# Fitting a minibinder to a predicted metal-binding protein

This site on a predicted metal-binding protein from Bacillota posed a mixed chemical problem. Its helices and loops placed small nonpolar patches among charged side chains and exposed backbone, so a partner had to cover greasy surface without stranding polar groups away from water.

Target sequence: MKRIAILTCLKSASSVCTGAGCFKAVNQRRGTFEQYREEEIQIEAFFQCNGCHSKLEEDKGMEEKLQRIIDIKPDAVHVGICTMNKDGKRCETIEKIINLLEESHIKCISGTH

Starting 92-residue minibinder: GVGEMLEALEKVVNRYRDVETREQLDALIDGFIRKLEASLREAGVSVERREEALDYVDHLLHAYFFSFKNGEITLDNIIWDMKDVVRDAYRQ

Structure prediction before any mutation:
Amino acid sequence: MKRIAILTCLKSASSVCTGAGCFKAVNQRRGTFEQYREEEIQIEAFFQCNGCHSKLEEDKGMEEKLQRIIDIKPDAVHVGICTMNKDGKRCETIEKIINLLEESHIKCISGTH
Amino acid sequence: GVGEMLEALEKVVNRYRDVETREQLDALIDGFIRKLEASLREAGVSVERREEALDYVDHLLHAYFFSFKNGEITLDNIIWDMKDVVRDAYRQ
């Protein structure tokens, strides 16, 4: 059994994204979830950044969120395609979040489907 | 209708392997977005909802192109996901 979390972009989540594509990809073992085709999985969290803040290190709410994810100790955090911009670069805030999670030994995998 | 747009989507995504410049990418995606806008309008989707859906589709198509070129995803998986995204645009 693998325990996973999914990290998505707040901008998409506050607009038209319901997360349905991410959950469908998990349920059908599509995209980066193909690695779990022979395993049961548990989704422990579905979370977002707190927006495009200029100073992530001063966001106590995001710090709390990240500590909660770290305490869950998921086997992987899958990072949604919605976190990429139209130039093919990851959102700076999400990239900082990924770095913090990896510093705590949590594997981050780019792409959900 | 929706069926025609899903076929157009497949053609657009399959051309990603032949795209070499940003101008080609933008032209390819813009062409699809214009067709999708017209189809959504004819289906009765409101202006505000069309704008939100089109922005989301445009964003994802661009992001997926770069993921494909980086070897992170296959065209088949892009098509699979984007078909649902396009279908969902008609429900708004």
């Amino acid at each position: 059994m693998k325990r996973i979390a999914i990290l998505t972009c707040l901008k998409s989540a506050s607009s038209v994204c319901t997360g349905a594509g991410c959950f469908k990809a998990v349920n059908q073992r599509r995209g980066t979830f193909e690695q779990y085709r022979e395993e049961e999985i548990q989704i422990e969290a579905f979370f977002q950044c707190n927006g495009c803040h200029s100073k992530l290190e001063e966001d106590k709410g995001m710090e709390e969120k990240l500590q909660r994810i770290i305490d869950i100790k998921p086997d992987a955090v899958h990072v949604g395609i919605c976190t990429m911009n139209k130039d093919g670069k990851r959102c700076e805030t999400i990239e900082k979040i990924i770095n913090l999670l990896e510093e705590s030994h949590i594997k981050c995998i780019s792409g959900t489907h | 209708g929706v069926g025609e747009m899903l076929e157009a989507l497949e053609k657009v995504v399959n051309r990603y392997r032949d795209v070499e410049t940003r101008e080609q990418l933008d032209a390819l995606i813009d062409g699809f977005i214009r067709k999708l806008e017209a189809s959504l309008r004819e289906a009765g989707v409101s202006v505000e909802r069309r704008e939100e859906a089109l922005d989301y589709v445009d964003h994802l198509l661009h992001a997926y192109f770069f993921s494909f070129k980086n070897g992170e995803i296959t065209l088949d998986n892009i098509i699979w996901d984007m078909k649902d995204v396009v279908r969902d645009a008609y429900r708004q």

All structures and outcomes here were computed, and none was tested experimentally. Each variant was built on the best design so far, called the template, and every edit was made in the binder.

## Glutamate in place of Arg34, tyrosine in place of His62

Arg34, on helix 2, had no steady target contact, while His62, on helix 3, lay against target Lys86. Once both edits were made, the predicted interaction was about as strong as the template's. Glu34 also lacked a steady partner, and Tyr62 still met the lysine, suggesting that either ring could cover its hydrocarbon stem. Neither edit was kept.

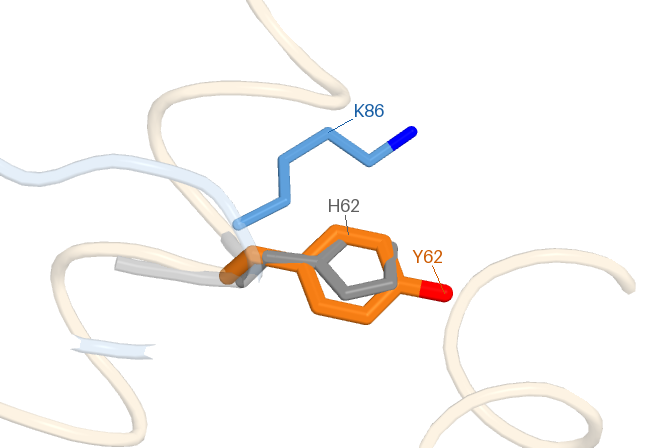
Tyrosine in place of His62 beside target Lys86, with the old side chain gray, the new one orange and the target blue. The close-ups each come from a single predicted structure, whose polar contacts are dashed; the text goes by what most predictions agree on, which may be fewer bonds.

## Arginine in place of Phe66, histidine in place of Trp80

Phe66, on helix 3, covered target Asp87 and Gly88, and Trp80, on helix 4, rested on target Lys24, Ala25 and Arg30. Relative to the template, this pair made a far poorer predicted binder. No reliable pose emerged, so contacts could not explain the loss or apportion it.

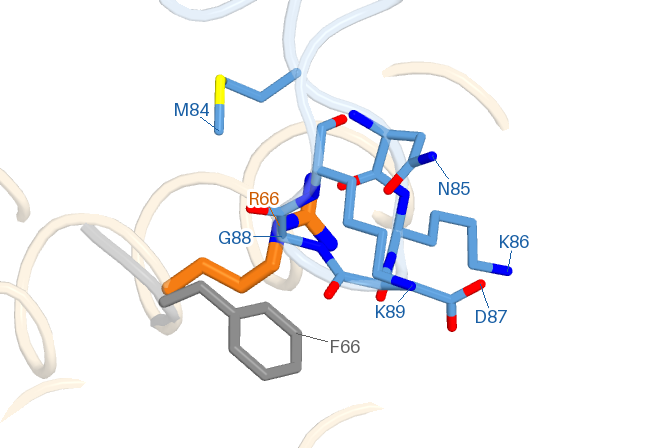
Arginine in place of Phe66, laid onto the template's pose near target Met84 through Lys89.

## Glutamine in place of both Asp58 and Trp80

Asp58, on helix 3, formed a salt bridge with target Lys86, and Trp80 covered the patch around target Ala25. Following these edits, predicted binding was greatly reduced. The binder could not be placed with confidence. Removing either a charge pair or a broad ring might have been responsible.

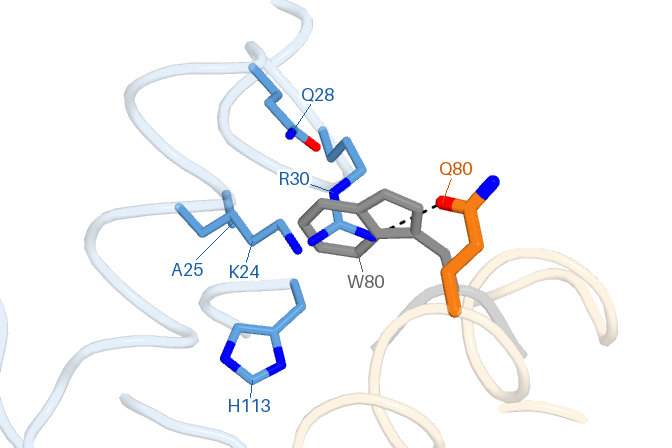
Glutamine in place of Trp80, with target Lys24, Ala25, Gln28 and Arg30.

## Arginine in place of Glu52, valine in place of Ile73

Glu52, on helix 3, grazed target Ser15 and Val16, while Ile73, in a loop, leaned on target His113. The effect on predicted binding was positive, and both edits entered the template. Arg52 packed against target Val16, and as the smaller Val73 drew back from the histidine, binder Tyr64 settled against it. Better packing at either location could have explained the gain.

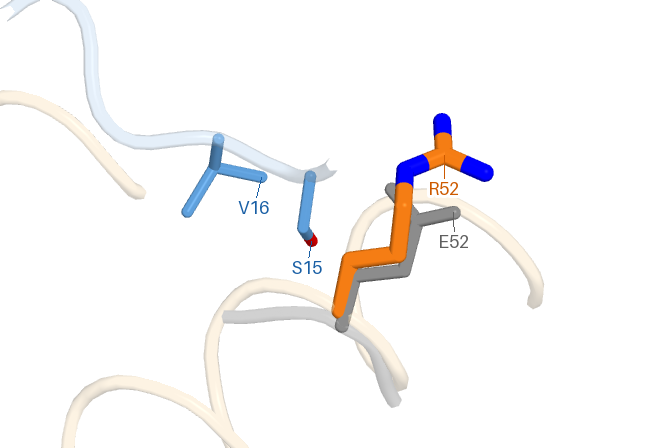
Arginine in place of Glu52, with target Ser15 and Val16.

## Glycine in place of Ala63, tyrosine in place of Phe66

Ala63, on helix 3, touched target Ile81, and Phe66 now spanned target Lys86 through Gly88. This variant showed a loss in computed affinity. Gly63 scarcely reached the target, Tyr66 retained target Asp87 and Gly88, and binder Arg22 lost its salt bridge to that aspartate. Glycine may have cost packing and helix stability, although the added hydroxyl could also have interfered.

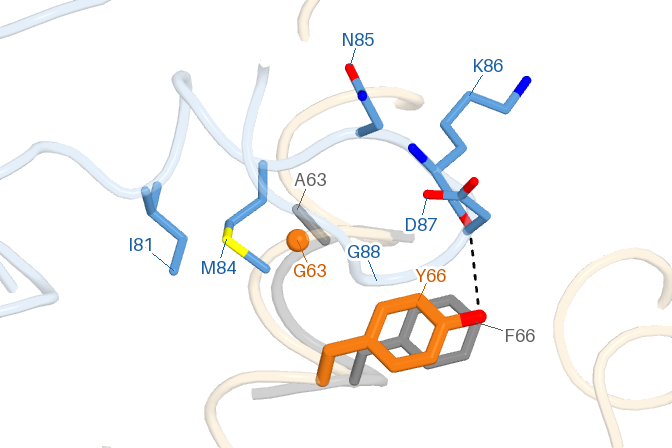
Glycine in place of Ala63 and tyrosine in place of Phe66, with target Ile81 and Met84 through Gly88.

## Aspartate in place of His62, asparagine in place of Asp81

His62 lay on target Lys86, and Asp81, on helix 4, hydrogen-bonded to target His113. Grafting these edits onto the template greatly loosened its modelled grip. Both new residues touched the same partners, but Asn81 lacked the hydrogen bond, and binder Trp80 lost target Gln28. The histidine may have preferred a charged acceptor, or aspartate may have been a poor substitute for a ring.

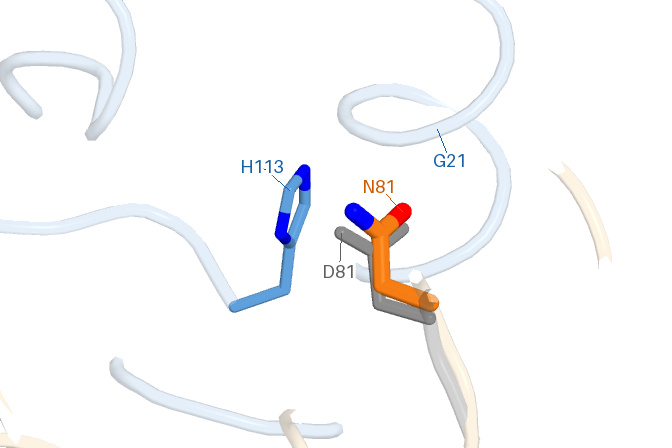
Asparagine in place of Asp81, with target Gly21 and His113.

## Asparagine in place of Phe66

Phe66 stretched across the target loop from Lys86 to Gly88. Once this edit was made, the predicted interaction was undermined. Asn66 touched target Gly88 and hydrogen-bonded to the backbone of target Lys86, while binder Arg22 came close to that like-charged lysine. The new bond apparently did not repay the loss of aromatic surface.

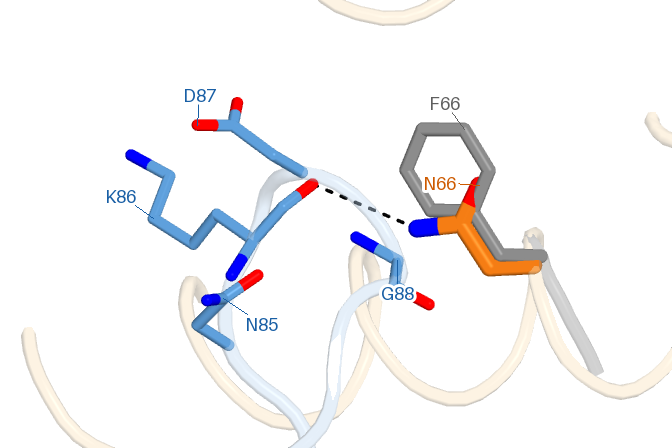
Asparagine in place of Phe66, with target Asn85 through Gly88.

## Arginine in place of Phe66

The same ring, lying on target Lys86, Asp87 and Gly88, was again edited alone. Relative to the template, arginine made the design a much poorer predicted binder. With no dependable pose, the reason remained uncertain, but a flexible cation seemed unable to replace the flat ring, even with an aspartate nearby.

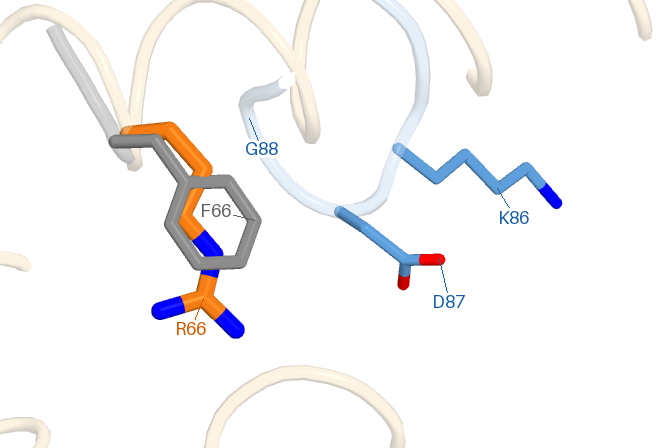
Arginine in place of Phe66, with target Lys86, Asp87 and Gly88.

## Leucine in place of Arg52, isoleucine in place of Leu60

On helix 3, Arg52 met target Val16, while Leu60 only brushed target Ile81 and Cys82. Following these edits, predicted binding was enhanced, and both were carried forward. Leu52 kept the valine contact, Ile60 fitted more closely against its two neighbours, and binder Ala63 reached target Met84. Nonpolar side chains probably matched these surfaces well, though neither edit could be credited alone.

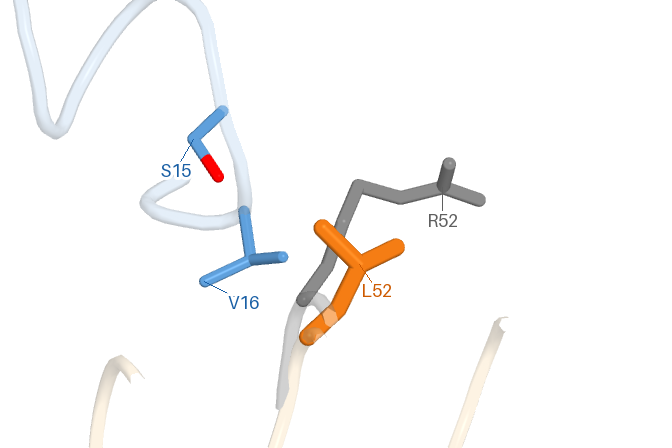
Leucine in place of Arg52, with target Ser15 and Val16.

## Tyrosine in place of Asn77

Asn77, on helix 4, hydrogen-bonded to target Arg30. The effect of tyrosine on computed binding was positive, and it joined the template. Its ring lay against target Arg30, Gly31, Thr112 and His113, and it hydrogen-bonded to the histidine. Nearby, binder Ser67 and Glu72 engaged target Gly111, although binder Tyr64 lost its bond to target His113. The larger side chain likely helped by bridging two target loops.

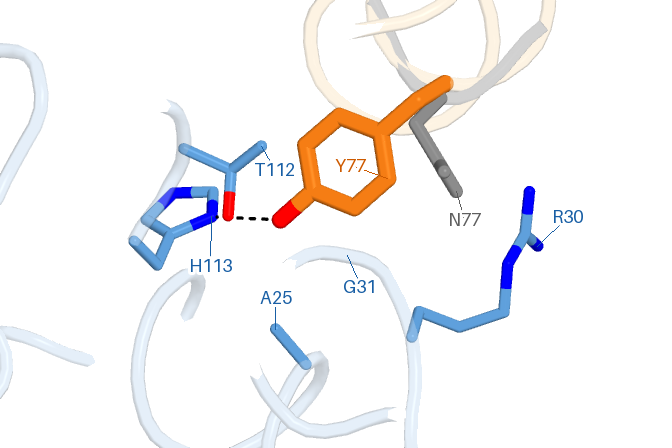
Tyrosine in place of Asn77, with target Arg30, Gly31, Thr112 and His113.

## Arginine in place of Phe66, alanine in place of Tyr77

Phe66 covered target Asp87 and Gly88, while Tyr77 linked the loops carrying target Arg30 and His113. This variant showed a large loss in predicted affinity. It had no trustworthy pose, and because Arg66 had already been very damaging alone, alanine's share could not be judged.

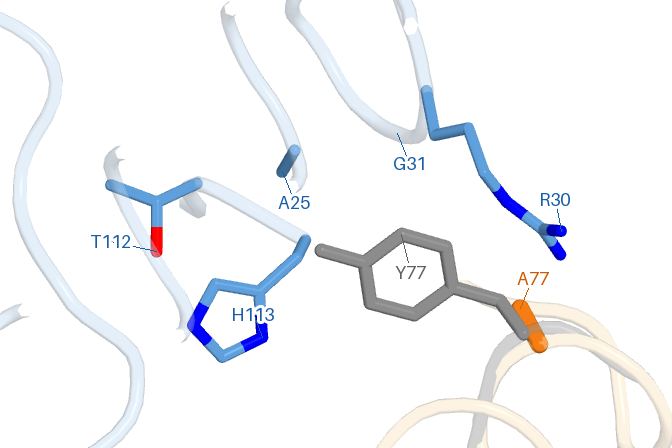
Alanine in place of Tyr77, with target Arg30, Gly31, Thr112 and His113.

## Tryptophan in place of His59, aspartate in place of Trp80

His59, on helix 3, touched target Cys82 and bonded to the backbone of target Met84. Trp80 covered target Lys24, Ala25, Gln28 and Arg30. Grafting on these edits sharply loosened the predicted grip. Trp59 kept the hydrogen bond and reached additional residues, but Asp80 only skimmed target Arg30. Uncovering that patch plausibly outweighed any benefit, though Trp59 was not tested separately.

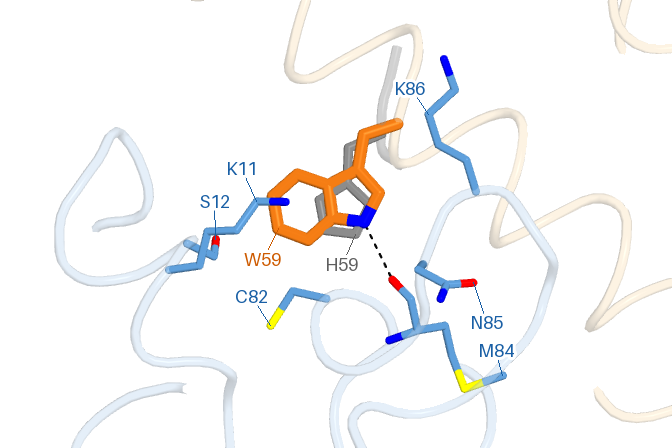
Tryptophan in place of His59, with target Lys11, Ser12, Cys82 and Met84 through Lys86.

## Phenylalanine in place of Tyr64, glutamine in place of Val73

Tyr64, on helix 3, rested on target Ile81, and Val73 on target Thr112. Once both edits were made, the modelled interaction was weakened. Phe64 kept its contact, and Gln73 bonded to the backbone of target Gly111, but binder Ser67 and Glu72 lost that glycine. One new bond may have been a poor trade for the existing arrangement.

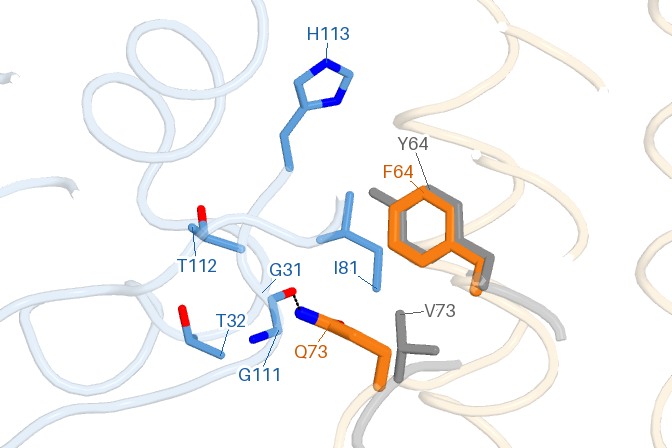
Phenylalanine in place of Tyr64 and glutamine in place of Val73, with target Ile81 and Gly111 through His113.

## Tyrosine in place of His62

His62 still lay against target Lys86. Relative to the template, this edit gave a roughly equivalent predicted binder and was not kept. Tyr62 made the same contact, suggesting that the extra bulk found nothing useful to do.

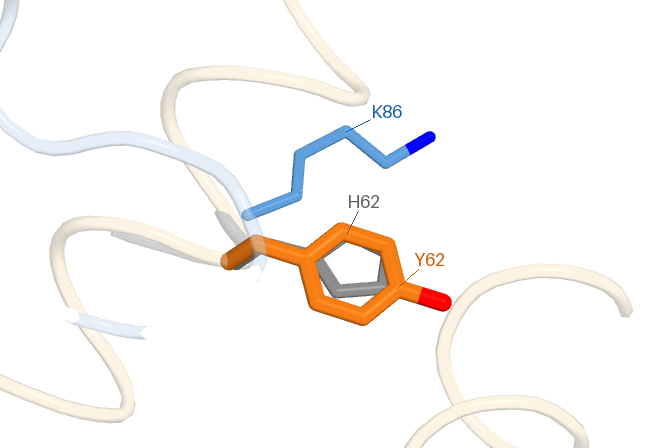
Tyrosine in place of His62, with target Lys86.

## Histidine in place of Glu72, aspartate in place of Trp80

Glu72, in the binder's loop, touched target Gly111, and Trp80 lay between target Lys24 and Arg30. Following these edits, computed binding fell steeply. No pose was reliable enough to interpret, but the result fitted the other Trp80 replacements, hinting that a negative charge near two cations was no substitute for packing.

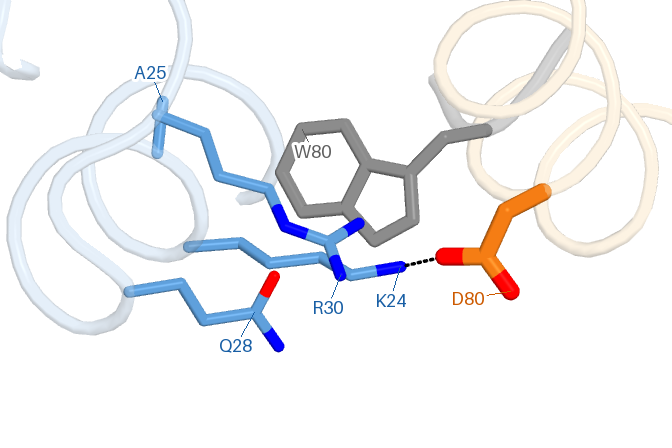
Aspartate in place of Trp80, with target Lys24, Ala25, Gln28 and Arg30.

## Arginine in place of Tyr56

Tyr56, on helix 3, sat against target Val16. The effect of arginine on predicted binding was strongly negative. Arg56 hardly reached the valine, and binder His59, Ile60 and Ala63 lost packing against target Cys82 or Met84. The ring probably helped seat this whole stretch of helix.

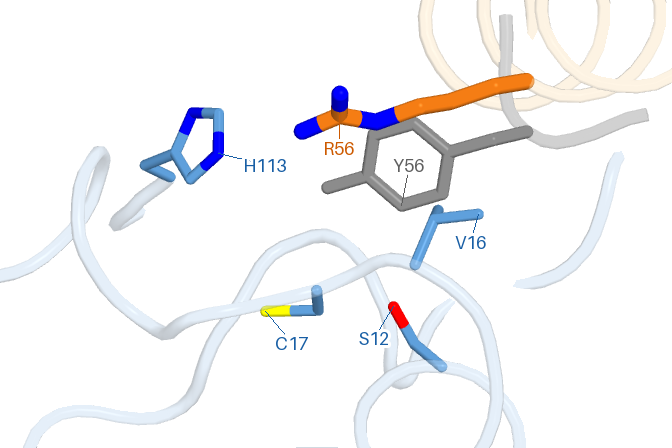
Arginine in place of Tyr56, with target Ser12, Val16, Cys17 and His113.

## Tyrosine in place of Asp76

Asp76, on helix 4, made only glancing contact with target Arg30. This variant showed essentially no change in predicted affinity, and the template stood. Tyr76 remained just as peripheral, presumably because the position offered a ring little surface to cover.

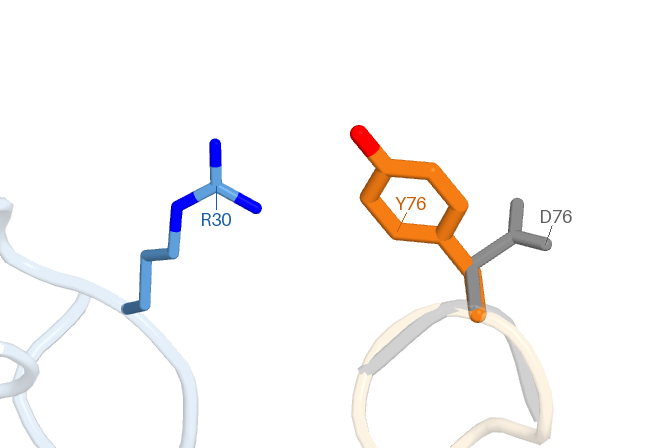
Tyrosine in place of Asp76, with target Arg30.

## Glutamate in place of Ser67, asparagine in place of Tyr77

Ser67, on helix 3, bonded to the backbone of target Gly111, while Tyr77 spanned target Arg30, Gly31, Thr112 and His113. Grafting these edits onto the template greatly loosened its computed grip. Asn77 regained its bond to target Arg30, and Glu67 lay against target Ile81 and Met84, but contacts with target Gly111 and Thr112 vanished. Losing the bridging ring likely hurt, and a carboxylate beside nonpolar residues may have added to the cost.

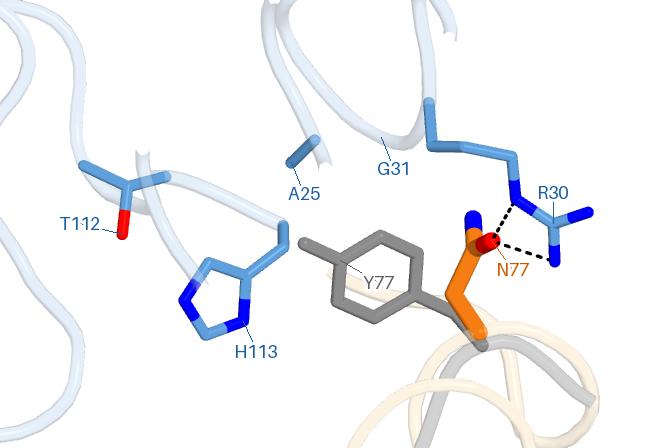
Asparagine in place of Tyr77, with target Arg30, Gly31, Thr112 and His113.

## Glutamine in place of His62, phenylalanine in place of Tyr64

His62 touched target Lys86, and Tyr64 touched target Ile81. Once these edits were made, the predicted interaction was undermined. Both contacts survived, but binder Arg22 lost its salt bridge, and binder Ser67 and Glu72 left target Gly111. That departure accompanied both Phe64 variants, hinting at an indirect role for the hydroxyl.

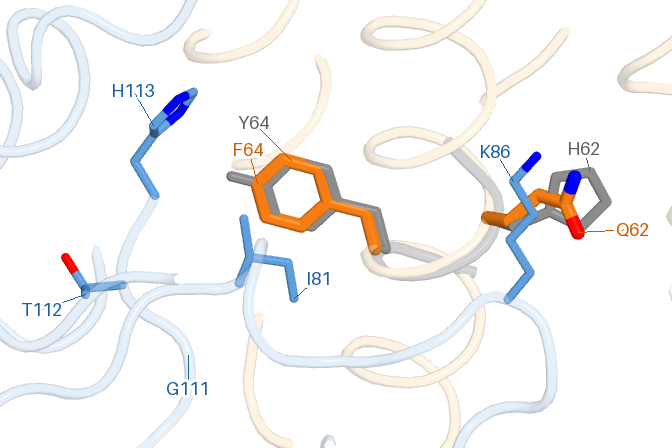
Glutamine in place of His62 and phenylalanine in place of Tyr64, with target Ile81, Lys86 and Gly111 through His113.

## The final design and what the predictions favored

The best design carried leucine in place of Glu52, isoleucine in place of Leu60, valine in place of Ile73 and tyrosine in place of Asn77. It was predicted to bind far better than the start, with a confidently modelled interface.

Final sequence: GVGEMLEALEKVVNRYRDVETREQLDALIDGFIRKLEASLREAGVSVERRELALDYVDHILHAYFFSFKNGEVTLDYIIWDMKDVVRDAYRQ

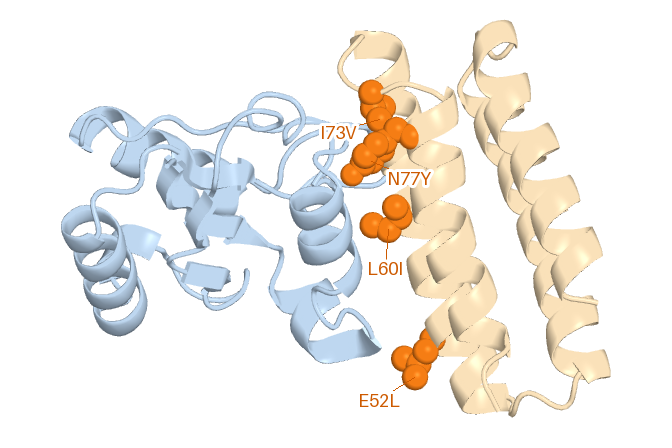
The final complex, with the target pale blue, the binder pale orange and side chains differing from the start as orange spheres.

The predictions favored aromatic binder residues where the target offered surface to cover: Tyr56 on target Val16, Phe66 on target Asp87 and Gly88, and Tyr77 between target Arg30 and His113. Binder Trp80, over target Lys24, Ala25, Gln28 and Arg30, appeared similarly important, although it was never edited alone. Nonpolar Leu52, Ile60 and Ala63 filled out the binder's helix 3 contacts, and its position 62 accepted histidine or tyrosine.

Around this packing, the favored design kept salt bridges from binder Arg22, Asp58 and Asp84 to target Asp87, Lys86 and Lys24, respectively. Paired edits also argued, less firmly, for retaining the binder's Tyr64 hydroxyl, small Ser67 and hydrogen-bonding Asp81. Above all, the predictions disfavored trading the main interface rings for charged or smaller polar side chains, even where an opposite charge or a new hydrogen bond lay within reach.